# Designing a nanobody against S-adenosylmethionine decarboxylase

The target is the S-adenosylmethionine decarboxylase proenzyme of Candidatus Methanosuratincola.

Target sequence: MKELGRHFIFELFGCDPKALDDIQGIEEAMERGALESGLTILGRVFHRFSPQGVTGVLVVAESHVSIHTWPELGYAALDVFTCGKNTDPMKVFSRIAELLKPASNSVVEMKRGVLCAGEVGK

Starting nanobody, numbered sequentially along the chain: QVQLVESGGGLAKPGGSLRLSCVATGTISEISTMGWYRQAPGKDRELVAEIYRSGFILYADSVKGRFTISRDDAKNAVYLQMSDLKSEDTAVYYCNILARFKRGGLITSQEYWGQGTRVTVSS

Structure prediction before any mutation:
């Protein structure tokens, strides 16, 4: 059985509130992390909310990278969805962690597009 | 095409100073991150310092307090002021940038490397 993609879901806790509101720094960290992960950036949208908080998405050839931050809670939600075999999504996390300085984190990898045997020609 | 022109390398004595410069030429919409890496003989290339357009700066632990990175976006330039040089700082130093290109409402990104400038620290 072969999945179509891998979806990495990161929780970042106890982050620096000023860094969580730094839309420019967040974009640059995601951009650098995506390239180091072997992803190809096709476009991006980033938005800073009033009074604080950032949401952002990189559209990559391999699917996407997204983040949403809550400075008031010291929390960021980061996800990387990739269909590429030669990619290392942990490097996106590493670059974001260098900026946000989380006290703790968790990660879940979800296999996507897992098709039942008997319904797939391969 | 984008080209990086490095300068400022050379020979120094322990405790001395050097200033590396790197200027990016070519058609670039803007430069995201800029930095310096180094590679000593027989070792892997390692990050020395990196500066974001936002002003965020990373230093390798081995150079904190001794090296200072800065950038000049009007000139598309990045600088490394190296002070209190040690023999362990002997390496080829490479300029690195992440360039952005705007086309049709899309922004793509491409990494570029300099050819390297040698820094030798010996008594």
């Amino acid at each position: 059985m072969k999945e179509l993609g891998r979806h990495f879901i990161f929780e970042l806790f106890g982050c620096d509130p000023k860094a969580l509101d730094d839309i420019q720094g967040i974009e640059e960290a995601m951009e650098r992390g995506a390239l180091e992960s072997g992803l190809t950036i096709l476009g991006r949208v980033f938005h800073r909310f009033s009074p604080q908080g950032v949401t952002g998405v990189l559209v990559v050839a391999e699917s996407h990278v997204s983040i949403h931050t809550w400075p008031e809670l010291g929390y960021a939600a980061l996800d990387v969805f990739t269909c590429g075999k030669n990619t290392d999504p942990m490097k996106v996390f590493s670059r974001i962690a260098e900026l946000l300085k989380p006290a703790s984190n968790s990660v879940v990898e979800m296999k996507r597009g897992v098709l039942c045997a008997g319904e797939v020609g391969k | 095409q984008v080209q990086l022109v490095e300068s400022g390398g050379g020979l120094a004595k322990p405790g001395g100073s050097l200033r590396l410069s790197c200027v990016a030429t070519g058609t670039i919409s803007e430069i995201s991150t800029m930095g310096w890496y180094r590679q000593a003989p027989g070792k892997d290339r390692e990050l020395v310092a990196e500066i974001y357009r936002s002003g965020f700066i990373l230093y390798a632990d081995s150079v904190k307090g001794r090296f200072t990175i800065s950038r000049d976006d009007a000139k598309n330039a990045v600088y490394l002021q190296m002070s209190d040089l040690k023999s362990e700082d002997t390496a080829v130093y490479y300029c690195n940038i992440l360039a952005r290109f705007k086309r049709g409402g899309l922004i793509t990104s491409q990494e570029y490397w300099g050819q390297g400038t040698r820094v030798t620290v010996s008594s």

All structures here, and all verdicts on whether a change helps or harms binding, are computed rather than measured.

## 1. Positions 53, 56 and 96

The nanobody takes three changes: arginine 53 to lysine and phenylalanine 56 to leucine in CDR2, and asparagine 96 to serine in CDR3. Arg53 makes a backbone hydrogen bond to target Glu28, Phe56 rests against target Leu99, and Asn96 hydrogen-bonds to target Arg32.

For predicted binding, the combination is strongly detrimental. No reliable pose emerges, and the blame cannot be divided. The starting design remains the parent, the best so far, on which each variant is built.

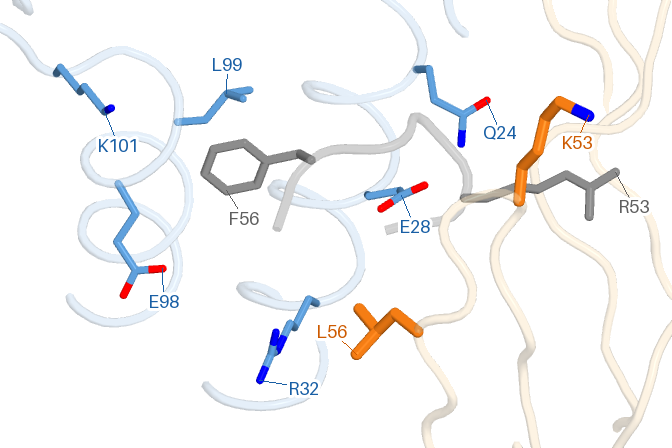
Arginine 53 to lysine and phenylalanine 56 to leucine, with old side chains gray, new ones orange, and target residues including Glu28 and Leu99 blue. Throughout, dashed lines are the polar contacts of just the one model drawn; only those that persist from model to model count as bonds in the text.

## 2. Position 100

The change is arginine 100 to serine, in CDR3. Arg100 forms salt bridges with target Glu27 and Glu31, although it lies near the like charge of target Arg44.

Against the parent, this confers diminished predicted binding. Ser100 hydrogen-bonds to target Arg44 and other contacts shift, apparently without making up for the lost salt bridges.

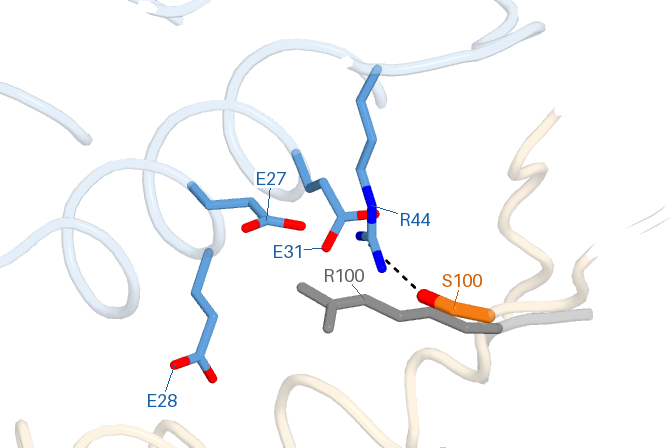
Arginine 100 to serine, with target Glu27, Glu31 and Arg44.

## 3. Position 98

Next is leucine 98 to tyrosine, in CDR3. Leu98 lies against Glu31, Arg32 and Leu35 of a target helix.

This sequence is predicted to bind far more loosely, and it cannot be placed with confidence. The aromatic ring is probably too bulky for the space.

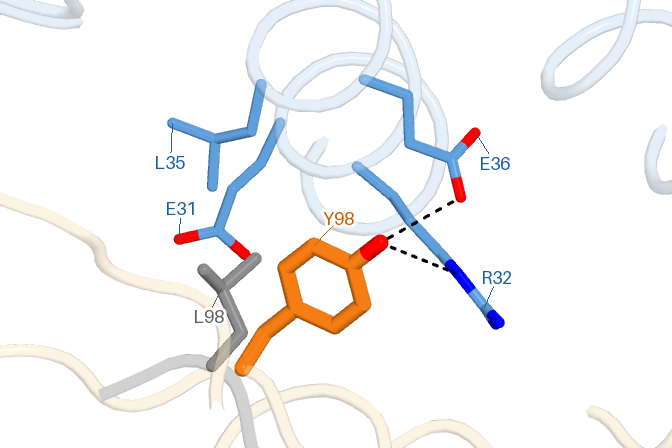
Leucine 98 to tyrosine, with target Glu31, Arg32 and Leu35.

## 4. Positions 56 and 107

Phenylalanine 56 to lysine accompanies isoleucine 107 to proline. Phe56 touches target Leu99, while Ile107, in CDR3, meets Arg44 on a target strand through packing and a backbone hydrogen bond.

The computed result is a large loss relative to the parent. Lys56 forms a salt bridge with target Glu98, and Pro107 still engages target Arg44, but binder Tyr52 leaves target Ala29. Lost hydrophobic packing or a stiffened loop could be responsible.

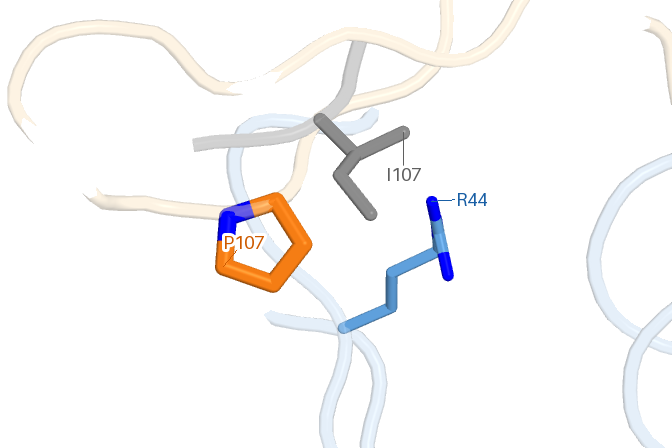
Isoleucine 107 to proline, with target Arg44.

## 5. Positions 54 and 107

This variant combines serine 54 to alanine, in CDR2, with isoleucine 107 to threonine. Ser54 touches target Gln24 and hydrogen-bonds to target Glu28 through both backbone and side chain. Ile107 lies against target Arg44.

The pair is predicted to be beneficial, and the variant becomes the parent. Both positions keep their contacts, apart from the serine hydroxyl's bond. Binder Ser32 now bonds to target Glu28 and binder Thr108 reaches target Leu42, though binder Leu58 slips from target Glu98. The hydroxyl seems dispensable, but neither change can claim the gain alone.

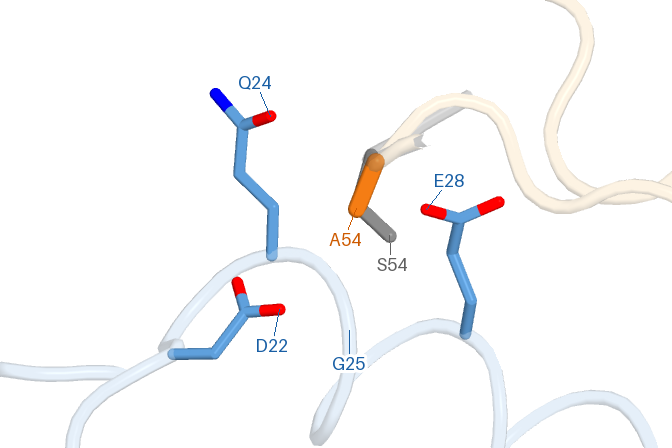
Serine 54 to alanine, with target Gln24 and Glu28.

## 6. Position 52

The change is tyrosine 52 to methionine, in CDR2. The ring covers Glu28 and Ala29 on the target helix.

Compared with the parent, this confers greatly diminished predicted binding. Met52 touches target Gly25 and Glu28 but misses Ala29, and binder Thr33 loses its hydrogen bond to target Arg32. A flexible chain probably supports this interface less well than a broad ring.

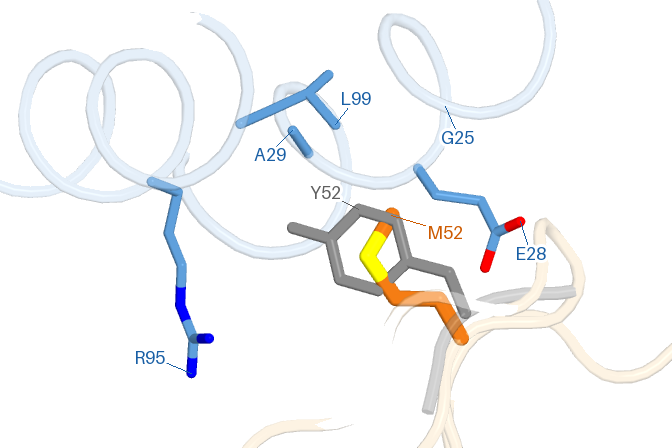
Tyrosine 52 to methionine, with target Gly25, Glu28 and Ala29.

## 7. Position 50

Glutamate 50 to aspartate shortens a CDR2 side chain that forms salt bridges with target Arg32 and Arg95.

The sequence is predicted to bind about as tightly, so the parent stays. Asp50 keeps the bridge to target Arg95, loses that to Arg32, and sits near the like charge of target Glu36. Reaching both arginines appears unnecessary.

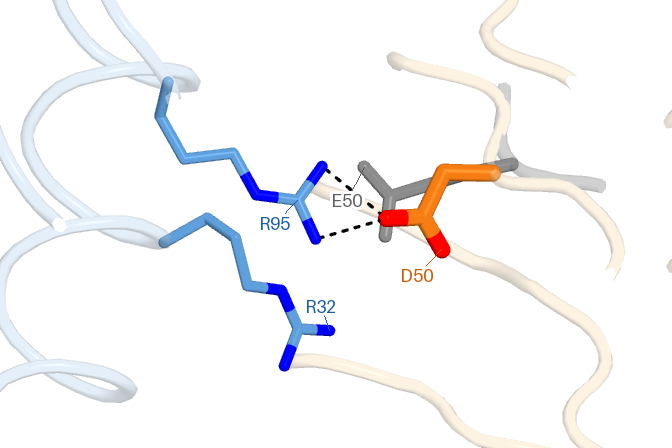
Glutamate 50 to aspartate, with target Arg32 and Arg95.

## 8. Position 56

Phenylalanine 56 to tyrosine adds a hydroxyl to a ring that, in this parent, touches target Glu98 and Leu99.

The computed result is rough parity, and the change is not kept. Tyr56 hydrogen-bonds to Asp22 in a target loop and contacts target Gly25 and Leu99. The new bond may only repay the cost of removing water from its partners.

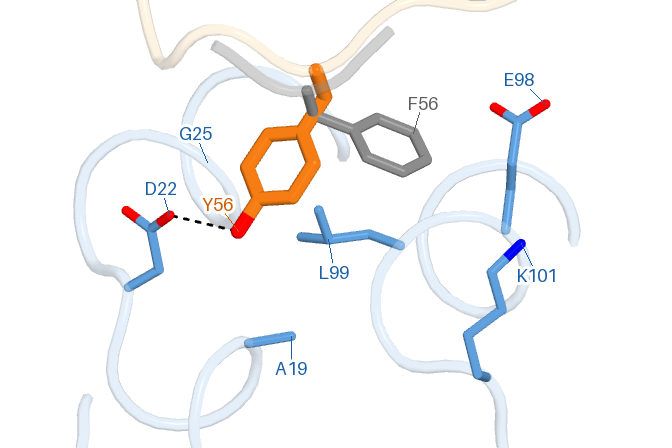
Phenylalanine 56 to tyrosine, with target Asp22, Gly25 and Leu99.

## 9. Positions 33, 50 and 53

Threonine 33 to tyrosine, in CDR1, joins glutamate 50 to aspartate and arginine 53 to tyrosine. Thr33 hydrogen-bonds to target Arg32, Glu50 pairs with target Arg32 and Arg95, and Arg53 has its backbone bond to target Glu28.

For predicted binding, the set is strongly detrimental, leaving no trustworthy pose. Since Asp50 alone is tolerated, suspicion falls on one or both tyrosines.

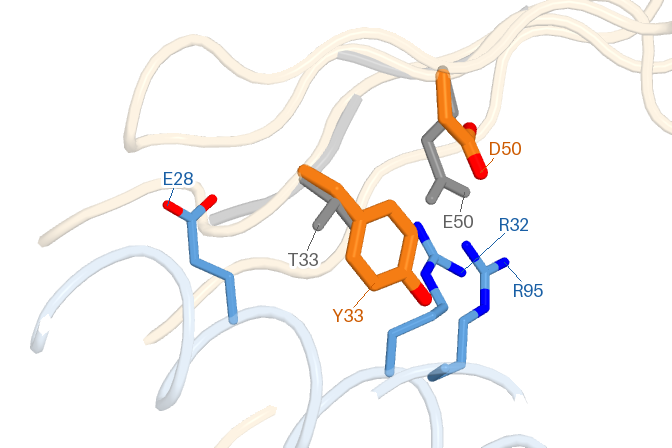
Threonine 33 to tyrosine and glutamate 50 to aspartate, laid onto the parent's pose, with target Glu28, Arg32 and Arg95.

## 10. Position 98

Leucine 98 to isoleucine moves a branch in the side chain facing target Glu31, Arg32 and Leu35.

This confers improved predicted binding and gives the new parent. Ile98 touches the same residues. Binder Ser109 gains contact with target Ile41, binder Ser32 trades its bond to target Glu28 for packing, and binder Thr33 loses its bond to target Arg32. These contacts do not clearly explain the gain, though isoleucine may fit a confined space better.

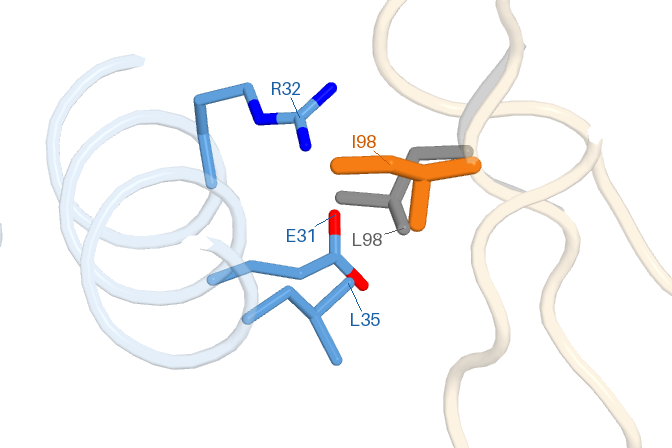
Leucine 98 to isoleucine, with target Glu31, Arg32 and Leu35.

## 11. Position 100

Arginine 100 to proline replaces the salt-bridge partner of target Glu27 and Glu31.

This sequence is expected to bind far more loosely than the parent, and no dependable pose is found. Like serine, proline removes the charge, and it may also distort the CDR3 backbone.

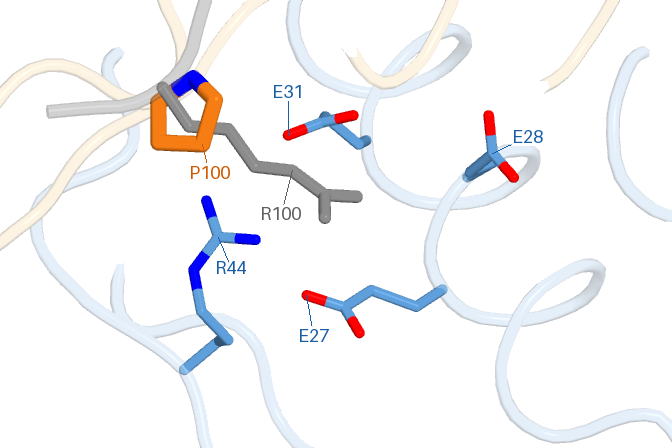
Arginine 100 to proline, laid onto the parent's pose, with target Glu27, Glu31 and Arg44.

## 12. Position 100

Arginine 100 to asparagine offers the same target glutamates a polar amide.

The computed result is a loss relative to the parent. Asn100 hydrogen-bonds to target Glu31, but the salt bridges are gone. Taken together, the substitutions here suggest that this acidic patch prefers a long, positive side chain.

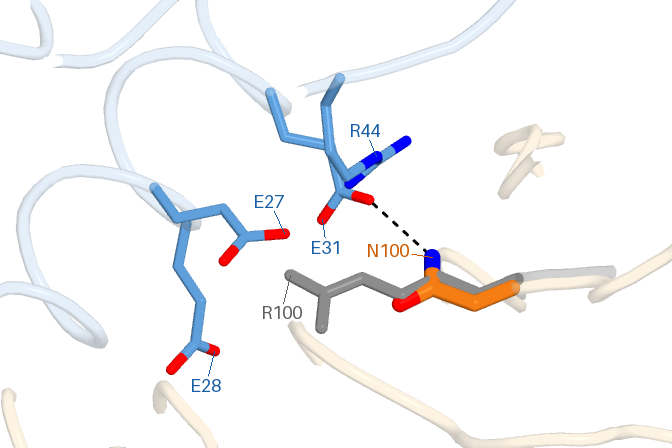
Arginine 100 to asparagine, with target Glu27 and Glu31.

## 13. Positions 53, 106 and 109

Arginine 53 to tyrosine comes with leucine 106 to proline and serine 109 to tyrosine, both in CDR3. Arg53 makes its backbone bond to target Glu28, and Leu106 only grazes target Leu42. Ser109 hydrogen-bonds to target Glu31 and Arg44 and touches target Ile41.

The combination is predicted to be strongly detrimental, with no credible pose. Crowding at 109 is plausible, but either other change could contribute.

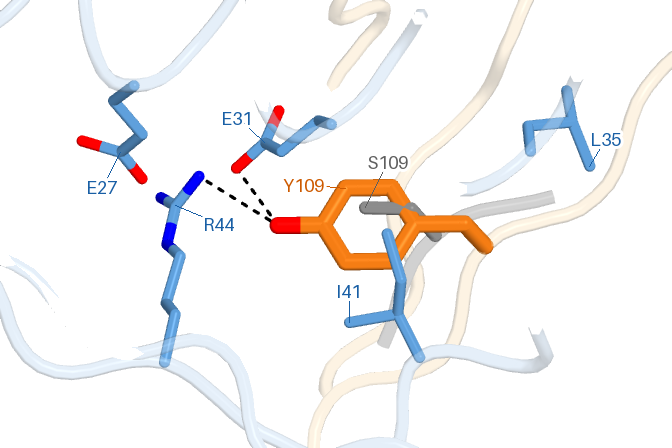
Serine 109 to tyrosine, with target Glu31, Ile41 and Arg44.

## 14. Positions 52 and 54

Tyrosine 52 to phenylalanine accompanies alanine 54 to proline. Tyr52 covers target Glu28 and Ala29, while Ala54 touches target Gln24 and makes a backbone bond to target Glu28.

Against the parent, the pair confers diminished predicted binding. Phe52 loses target Ala29, and Pro54 makes no lasting contact. Binder Arg53 exchanges its backbone bond to target Glu28 for a salt bridge. Proline lacks an amide hydrogen to donate, which may explain the loss, although the missing tyrosine hydroxyl could also matter.

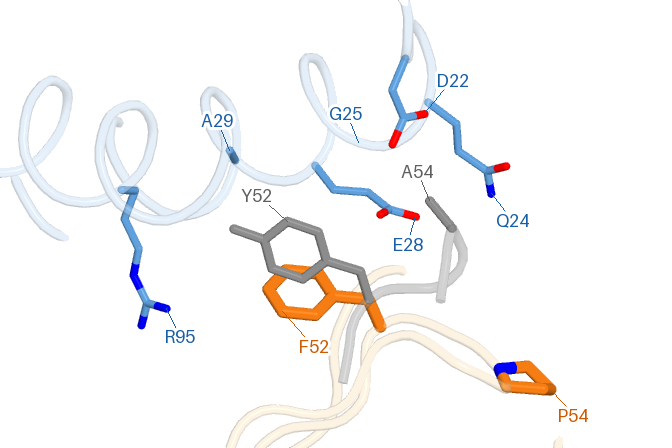
Tyrosine 52 to phenylalanine and alanine 54 to proline, with target Gln24, Glu28 and Ala29.

## 15. Positions 32, 53 and 109

The changes are serine 32 to arginine, in CDR1, arginine 53 to isoleucine and serine 109 to arginine. Ser32 touches target Glu28 and bonds to target Glu31. Arg53 holds target Glu28 through a backbone bond, and Ser109 sits among target Glu31, Ile41 and Arg44.

This sequence is predicted to bind far more loosely, and its placement is uncertain. Despite the acidic surface, arginines may not fit where the serines sit, though no change is isolated.

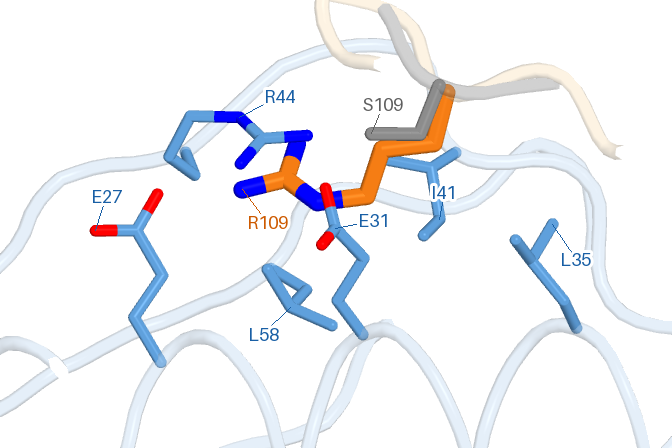
Serine 109 to arginine, laid onto the parent's pose, with target Glu31, Ile41 and Arg44.

## 16. Positions 33, 56 and 58

Threonine 33 to isoleucine joins phenylalanine 56 to tyrosine and leucine 58 to lysine. Thr33 only brushes target Glu28 and Arg32, Phe56 rests on target Leu99, and Leu58, in CDR2, scarcely reaches target Arg95 and Glu98.

The computed result is a gain over the parent, and all three changes are kept. Ile33 packs against target Glu28 and Arg32, and Tyr56 bonds to target Asp22 while retaining Leu99. Lys58 forms a salt bridge with target Glu98, despite nearby target Arg95. Binder framework residue Tyr37 also gains a hydrogen bond to target Arg32. Tyr56 alone is neutral in an earlier parent, so the benefit may come from the other changes or from the combination.

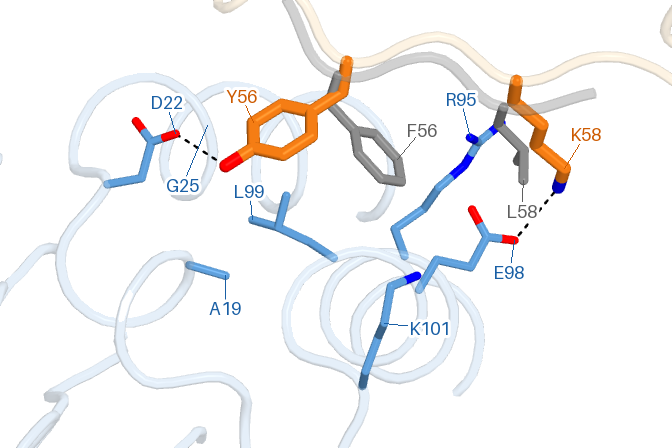
Phenylalanine 56 to tyrosine and leucine 58 to lysine, with target Asp22, Arg95, Glu98 and Leu99.

## What the predictions favor

Variant 16 is the best overall, with far better predicted binding than the start. It carries Ile33, Ala54, Tyr56, Lys58, Ile98 and Thr107.

Final sequence: QVQLVESGGGLAKPGGSLRLSCVATGTISEISIMGWYRQAPGKDRELVAEIYRAGYIKYADSVKGRFTISRDDAKNAVYLQMSDLKSEDTAVYYCNIIARFKRGGLTTSQEYWGQGTRVTVSS

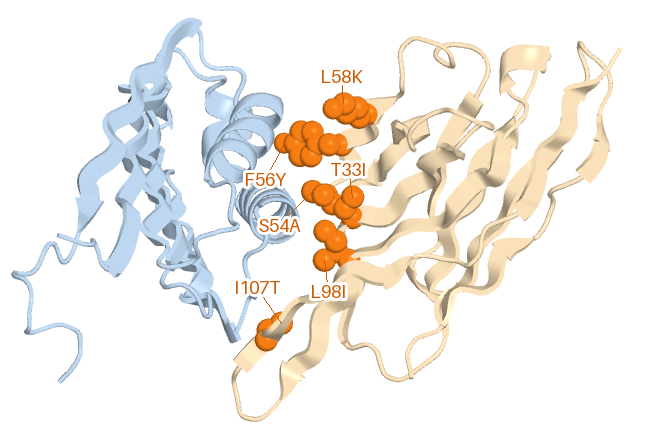
The final complex, with the target pale blue, the binder pale orange, and side chains that differ from the start as orange spheres.

The interface centers on the target helix that carries Gln24 through Leu35. Against it, the predictions favor a binder with tyrosine at 52, a compact branched hydrophobe at 98, and arginine at 100 to meet target Glu27 and Glu31. The best model also keeps backbone bonds from 53 and 54 to target Glu28, and small hydrogen-bonding residues at 32 and 109.

Around this core, the favored design answers target Arg32 and Arg95 with an acid at 50, where either length serves, and further holds Arg32 with binder Tyr37, Asn96 and Glu111. It puts an aromatic ring at 56 against target Leu99. Isoleucine at 33, alanine at 54, lysine at 58 and threonine at 107 are supported only in combination.

The predictions argue against removing the charge at 100, putting a bulky ring at 98, or giving up the ring at 52. More tentatively, because these changes come in groups, they disfavor proline at 54, large residues at 32 or 109, a non-aromatic residue at 56, and replacing Arg53.